The target is a DUF3873 domain-containing protein from Bacteroidales, or possibly one domain of it.

Target sequence: MTQNGISTTQRGQEQYEAFYYTHRGERVEQIMYDYRTEYGELFSVVAPTLKECRQKRDEWLAKKK

Starting minibinder sequence: MKKFRVSKEDMEAMRRIAARDGTDMEFEADDEGNWEVRVNGEVFESPESMKELDAQEERVRNMDLSFSARAALYQVLNIARAA

In silico complex, binder last:
């Protein structure tokens, strides 16, 4: 994901990792998601599931065109 | 509760996430849920519109932040969006 404050995600690659915290006694799980386009632009999002991360990525990609 | 607010409890949770990799970030919230996050000379604060919130998200995307810093900051924005 990140090394020395720089994203390690390569062109055309996605990387993601789950993180957790407690809110009002309940465990909250989220995915920190990165995707880099073939032009080198980085997309990043946090969402509860990988499916949602990929959906948001696709929406973001569609707006760029 | 007013839109785009993040409680002190949620901000404290995000502070703990950011601290996991030693990121130097400041997280603040008042009793009304008005909030501020400071990192690398950048300031993010409770927005007044969806447009402002979207602009903040794009600012985060263009920053080189550690894993824990990105996770915490994006989640602050998610909580604000869902408020």
């Amino acid at each position: 994901m990140t090394q020395n404050g720089i994203s390690t995600t390569q062109r055309g690659q996605e990387q993601y990792e789950a993180f957790y915290y407690t809110h009002r006694g309940e465990r909250v799980e989220q995915i920190m998601y990165d995707y880099r386009t073939e032009y080198g632009e980085l997309f990043s999002v946090v969402a509860p599931t990988l499916k949602e991360c990929r959906q948001k990525r696709d929406e973001w990609l569609a707006k760029k065109k | 509760m007013k839109k785009f607010r993040v409680s002190k409890e949620d901000m404290e949770a995000m502070r703990r996430i950011a601290a996991r990799d030693g990121t130097d970030m400041e997280f603040e919230a008042d009793d009304e849920g008005n909030w501020e996050v400071r990192v690398n000379g950048e300031v993010f604060e409770s927005p007044e519109s969806m447009k402002e919130l979207d602009a903040q998200e794009e600012r985060v995307r263009n920053m080189d932040l550690s894993f824990s810093a990105r996770a915490a900051l994006y989640q602050v924005l998610n909580i604000a969006r869902a408020a």

All structures and binding effects described here were computed, and none was measured in an experiment.

## Trial 1: Position 14

The binder was changed by Met14 to Trp, and what followed was a large predicted impairment of binding. Met14, in the first helix, had rested against the target's Tyr21. The variant could not be placed reliably on the target, perhaps because a rigid indole did not fit where a flexible methionine had.

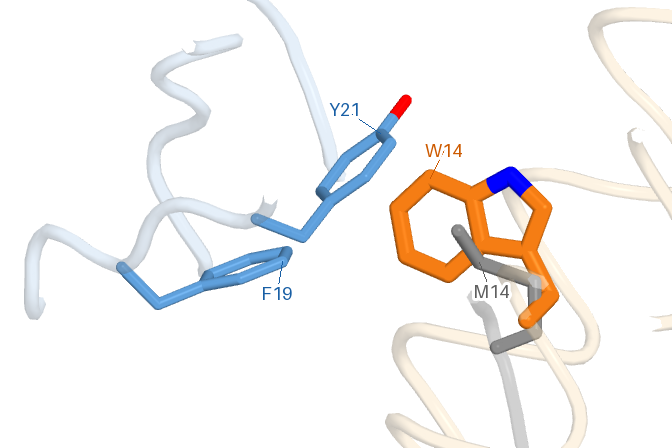
Met14 to Trp near the target's Phe19 and Tyr21, with the old side chain gray, the new one orange and target residues blue. Throughout, dashed lines are the polar contacts of just the one model drawn; the discussion ignores those that don't recur across predictions.

## Trial 2: Position 68

The Ser68 to Trp variant was predicted to gain a great deal of affinity. Ser68, in the third helix, had made no steady contact, whereas tryptophan lay against the target's Glu17 and Phe19, probably covering strand surface that serine could not reach. Elsewhere, the binder's Arg70 gained a hydrogen bond to Ser44 and its Gln75 reached Val46, while its Arg20 lost a hydrogen bond to the backbone of the target's Tyr20. This became the running best.

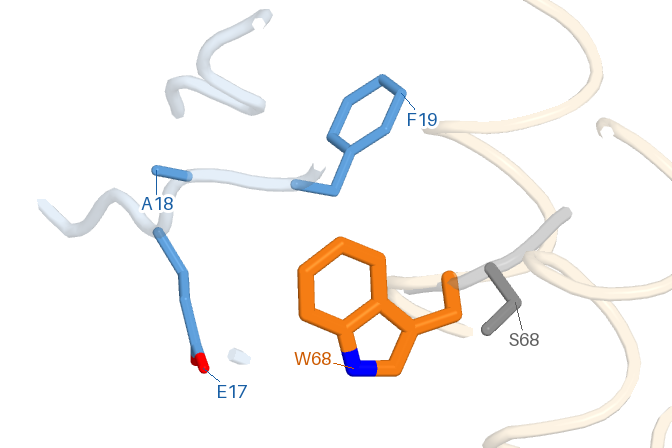
Ser68 to Trp beside the target's Glu17, Ala18 and Phe19.

## Trial 3: Positions 67, 70, 71 and 78

With Phe67 to Met, Arg70 to Lys, Ala71 to Leu and Asn78 to Leu, affinity was estimated to be far lower than that of the running best. No dependable bound arrangement emerged. Among their contacts, the first three of these third-helix residues had all touched the target's Met32, and Asn78 had hydrogen-bonded to the backbone of Val46, which a leucine side chain cannot do. No single edit could be blamed.

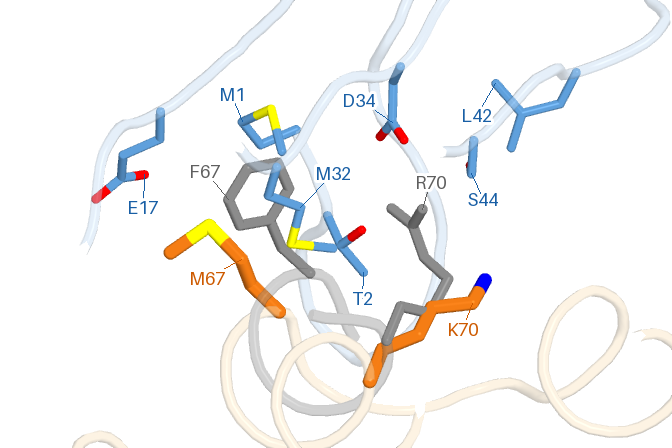
Phe67 to Met and Arg70 to Lys, with target residues including Glu17, Met32, Asp34 and Ser44.

## Trial 4: Position 14

Changing Met14 to Ile greatly impaired predicted binding. Isoleucine lost the contact with the target's Tyr21, and the binder's Glu9 lost its hydrogen bond to the backbone of Arg24. With tryptophan also disfavored, the site seemed to need methionine's slender reach more than hydrophobicity alone.

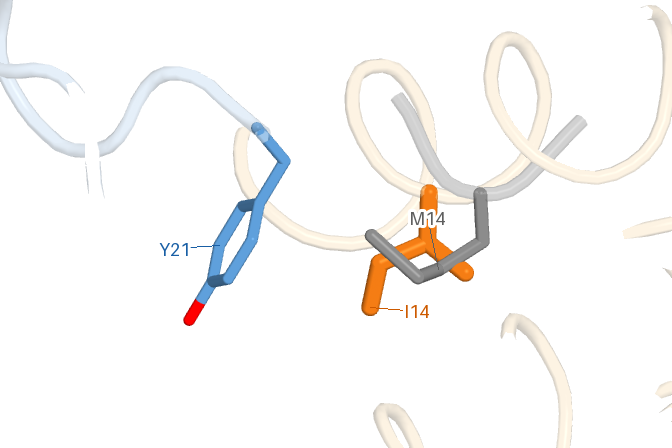
Met14 to Ile near the target's Tyr21.

## Trial 5: Positions 10, 61, 71 and 78

The variant carrying Asp10 to Phe, Arg61 to Ala, Ala71 to Thr and Asn78 to Gln was expected to lose much of its affinity. Its position on the target was uncertain. The edits removed the side chains that had hydrogen-bonded to the target's His23 and Ser44 backbone, enlarged the alanine facing Phe19 and Met32, and lengthened the amide serving the Val46 backbone. Any of these could have contributed.

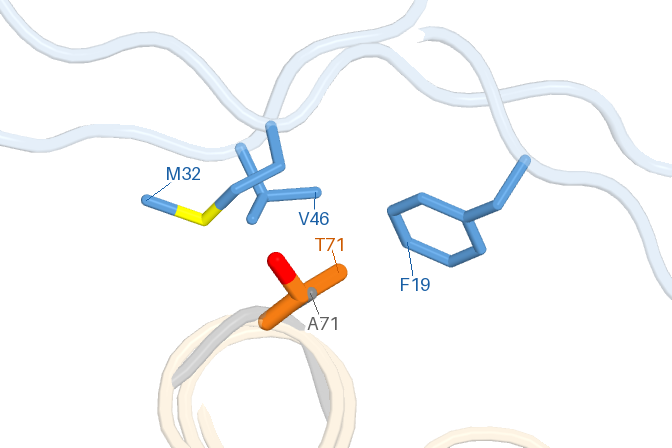
Ala71 to Thr, laid onto the earlier design's pose, with the target's Phe19, Met32 and Val46.

## Trial 6: Positions 20, 70, 71 and 74

For Arg20 to Val, Arg70 to Lys, Ala71 to Lys and Tyr74 to Trp together, estimated affinity fell far below the running best. Val20 made no steady contact, Lys70 kept arginine's partners, and Lys71 added a salt bridge to the target's Glu17. Trp74 reached Val45 but left Met32, and the binder's Gln75 lost its hydrogen bond to Gln30 and its contact with Val46. Larger side chains may have disturbed the third helix's seating, though none was tested alone here.

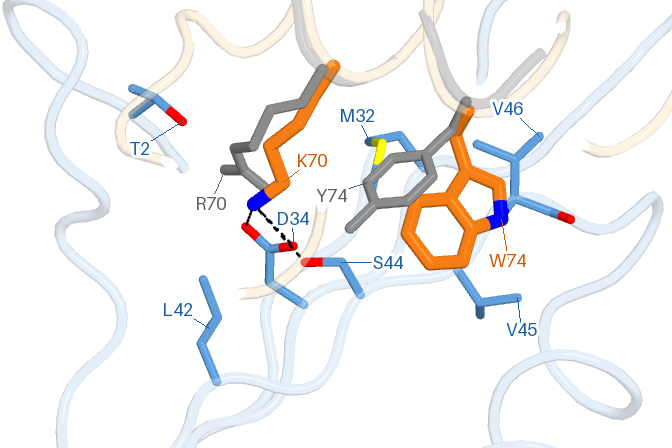
Arg70 to Lys and Tyr74 to Trp, with target residues including Met32, Asp34, Ser44, Val45 and Val46.

## Trial 7: Position 67

The edit Phe67 to Ala had no net effect on predicted binding. Alanine gave up the ring's contacts with the target's Glu17 and Met32, but still touched Met1 and kept a backbone hydrogen bond to Thr2. The binder's Tyr74 gained hydrogen bonds to Ser44 and a contact with Val45, which may have compensated. The running best kept Phe67.

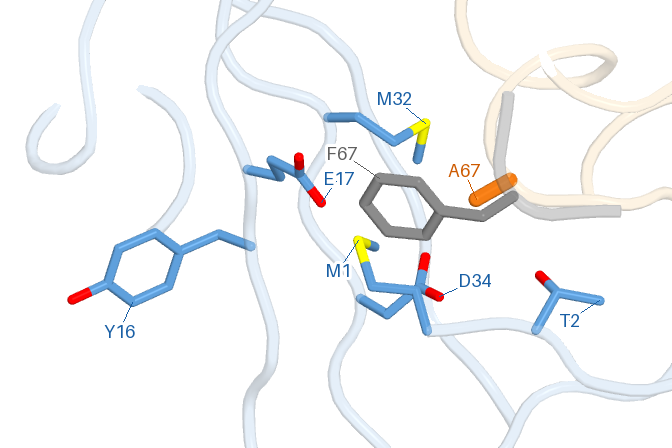
Phe67 to Ala, with the target's Met1, Thr2, Tyr16, Glu17, Met32 and Asp34.

## Trial 8: Position 64

The Asp64 to Arg variant was predicted to keep the affinity of the running best. In this binder loop, aspartate had only grazed the target's Gly5, while arginine lay against Gly5 and Ile6. Extra contact with that target loop apparently offered little, and the edit was not kept.

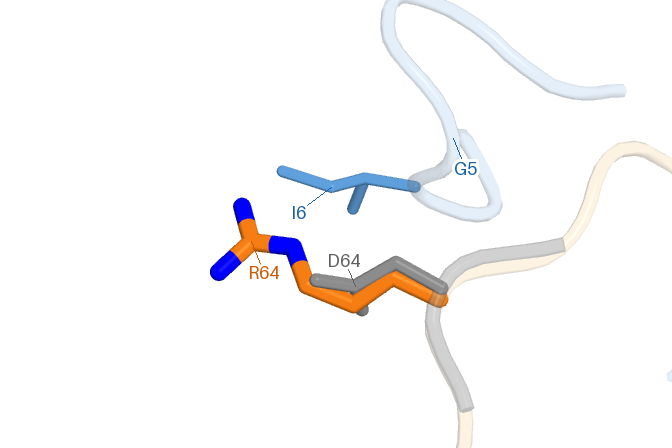
Asp64 to Arg beside the target's Gly5 and Ile6.

## Trial 9: Position 68

The Trp68 to Ile variant's affinity was estimated to be lower than that of the running best. Isoleucine no longer reached the target's Glu17 and Phe19, and the binder's Arg61 lost its hydrogen bond to the Ser44 backbone. A new salt bridge from the binder's Arg20 to Glu17 did not make up the difference. Tryptophan's size and flat face probably mattered.

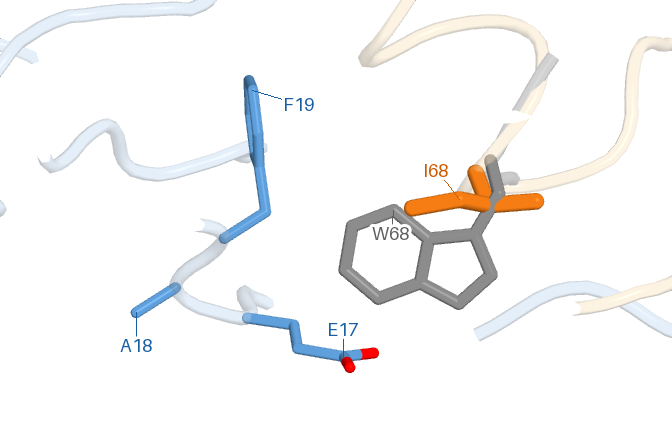
Trp68 to Ile near the target's Glu17, Ala18 and Phe19.

## Trial 10: Position 71

The binder was changed by Ala71 to Trp, and modelled binding suffered severely. Alanine's methyl had sat against the target's Phe19 and Met32, while the variant found no well-defined placement. The likeliest reading was that the helix lay too close to the sheet here to admit a large side chain.

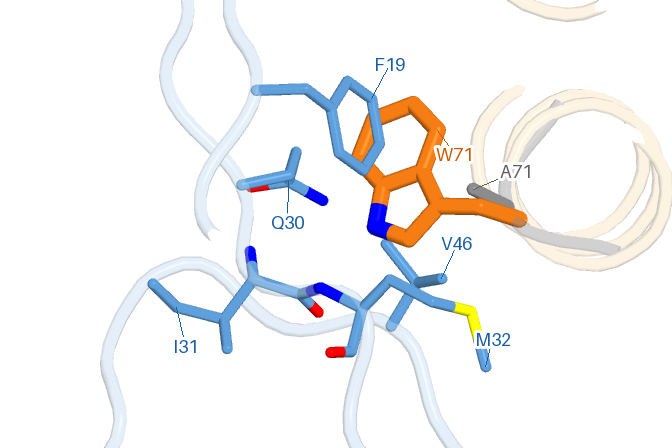
Ala71 to Trp, laid onto the earlier design's pose, with target residues including Phe19, Met32 and Val46.

## Trial 11: Position 74

The Tyr74 to Leu variant was predicted to gain affinity. Leucine kept tyrosine's contacts with the target's Met32, Ser44 and Val46 and added Val45, while the binder's Phe67 came against Asp34. A compact aliphatic side chain probably fitted this largely nonpolar patch better than a long ring. This became the running best, carrying Trp68 and Leu74.

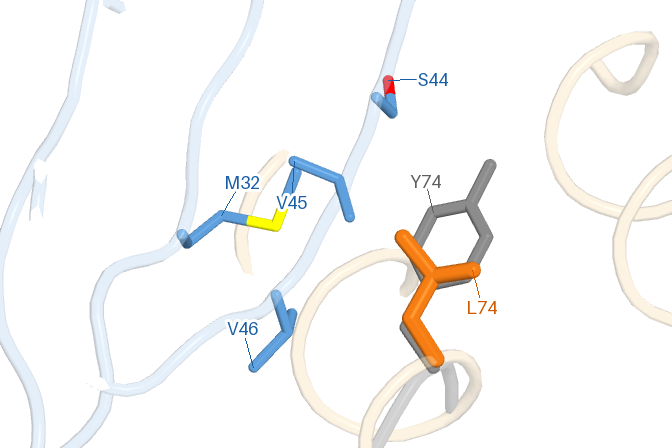
Tyr74 to Leu against the target's Met32, Ser44, Val45 and Val46.

## Trial 12: Position 36

With Glu36 to Thr, estimated affinity stayed close to that of the running best. Neither side chain, on the binder's second strand, made steady contact with the target, and the edit was not kept.

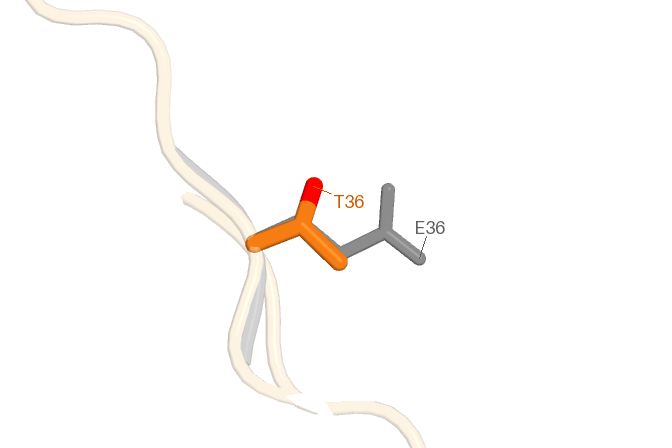
Glu36 to Thr, with no target residue close enough to be drawn.

## Trial 13: Positions 66, 67, 68 and 71

Combining Ser66 to Asn, Phe67 to Thr, Trp68 to Ser and Ala71 to Val brought a large predicted impairment. Asn66 and Thr67 engaged the target's N-terminal segment at Gly5, with Thr67 also hydrogen-bonding to Thr2, and Val71 still touched Phe19 and Met32. However, Ser68 made no steady contact, and binder positions 67, 70 and 74 all lost Met32. Removing tryptophan plausibly contributed, given trial 2, but its share could not be separated.

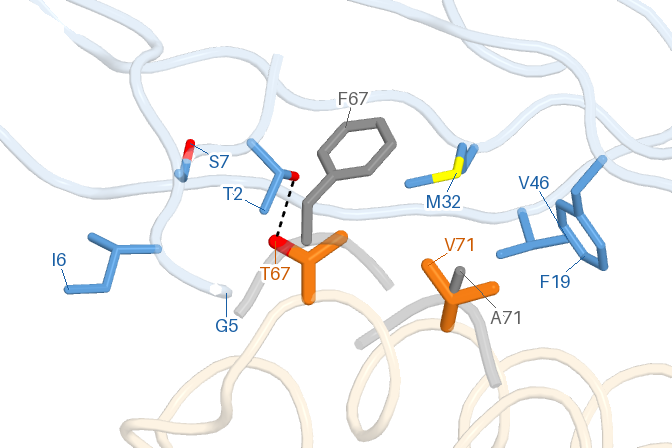
Phe67 to Thr and Ala71 to Val, with target residues including Thr2, Gly5, Phe19 and Met32.

## Trial 14: Position 17

The binder's Ile17 to Arg variant was expected to lose affinity. Both side chains touched the target's Phe19 from the first helix, so the contacts did not explain the loss. A charged group may have been costly beside this hydrophobic surface.

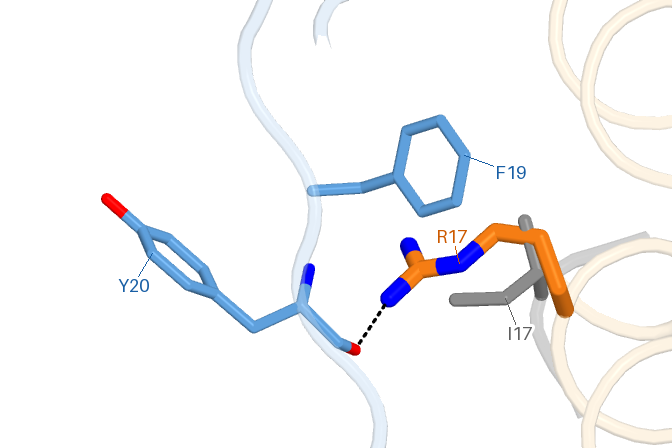
Ile17 to Arg near the target's Phe19 and Tyr20.

## Trial 15: Position 66

The Ser66 to Leu variant's estimated affinity was close to that of the running best. Serine had only brushed the target's Gly5 and Ile6, whereas leucine rested against Thr2 and Gly5. As at position 64, more contact between this binder loop and the target's N-terminal segment seemed to add little, and serine stayed.

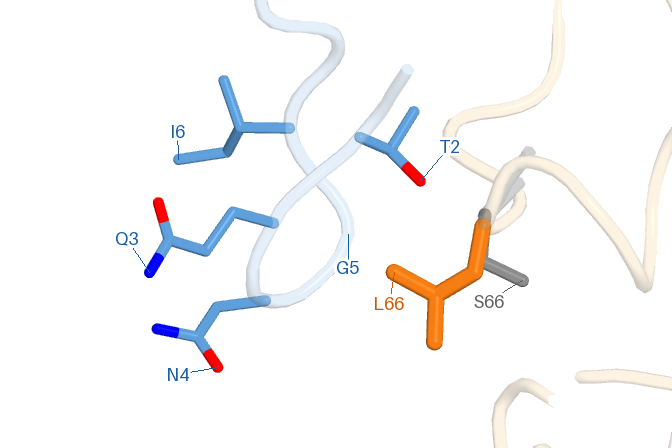
Ser66 to Leu beside the target's Thr2, Gln3, Asn4, Gly5 and Ile6.

## Trial 16: Positions 11, 20, 36 and 68

The binder was changed by Met11 to Leu, Arg20 to Leu, Glu36 to Val and Trp68 to Tyr, and predicted binding weakened. The first three new residues made no steady target contact. Tyr68 only skimmed the target's Glu17 and Phe19, and the binder's Phe67 lost Tyr16 and Asp34. The smaller ring was a plausible cause, though it was not tested alone.

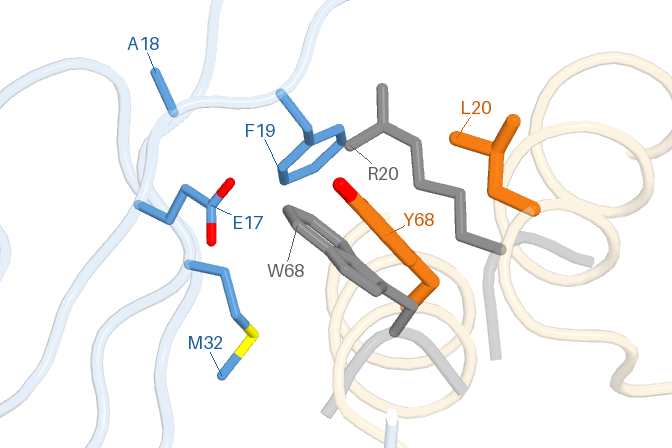
Trp68 to Tyr and Arg20 to Leu, with the target's Glu17, Ala18, Phe19 and Met32.

## Trial 17: Positions 11, 26, 28 and 76

The variant with Met11 to Leu, Glu26 to Thr, Glu28 to Tyr and Val76 to Ile was predicted to gain affinity. None of these positions steadily touched the target before or after, so the contacts offered no explanation. Threonine and tyrosine generally suit strands, and the helical edits at 11 and 76 might have improved the binder's own packing, but no edit could be credited individually. All four were carried forward.

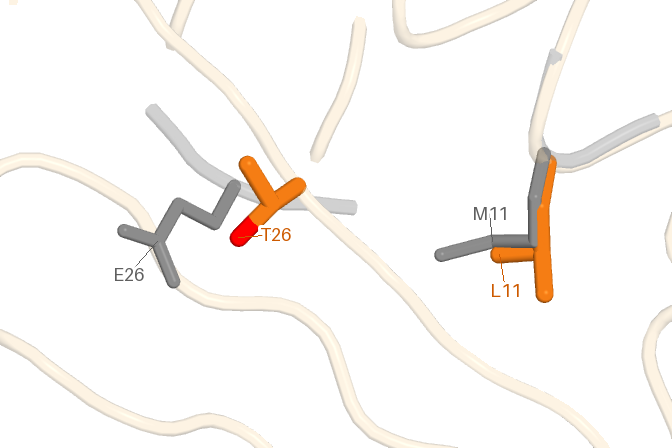
Met11 to Leu and Glu26 to Thr, with no target residue close enough to be drawn.

## What the predictions favor

The best design overall came from trial 17 and differed from the start by Leu11, Thr26, Tyr28, Trp68, Leu74 and Ile76. Its predicted binding was far better than the starting design's, and its interface was modelled with confidence.

Final sequence: MKKFRVSKEDLEAMRRIAARDGTDMTFYADDEGNWEVRVNGEVFESPESMKELDAQEERVRNMDLSFWARAALLQILNIARAA

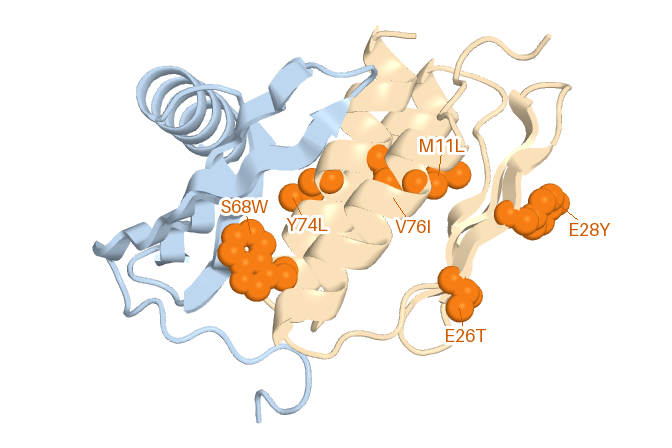
The whole final complex, with the target pale blue, the binder pale orange and side chains that differ from the start as orange spheres.

The predictions favored a third helix fitted closely to the target's sheet. That meant a broad tryptophan at 68 over Glu17 and Phe19, a small alanine at 71 against Phe19 and Met32, and a compact leucine at 74 against Met32 and Ser44 through Val46. In the first helix, they favored flexible Met14 against the target's Tyr21 and nonpolar Ile17 against Phe19.

Polar contacts surrounded this core, although their individual worth was never isolated. The binder's Glu9 bonded to the target's Arg24 backbone, Asp10 to His23, Arg61 to the Ser44 backbone, Arg70 to Asp34 and Ser44, Gln75 to Tyr21 and Gln30, and Asn78 to the Val46 backbone.

Binder position 67 tolerated alanine when tested beside Tyr74, and extra loop contacts from 64 or 66 brought no predicted gain. The changes to avoid were shrinking Trp68, putting a bulky or beta-branched residue at 14, charging position 17, and enlarging Ala71, where every larger residue, alone or in combination, came with a large predicted loss.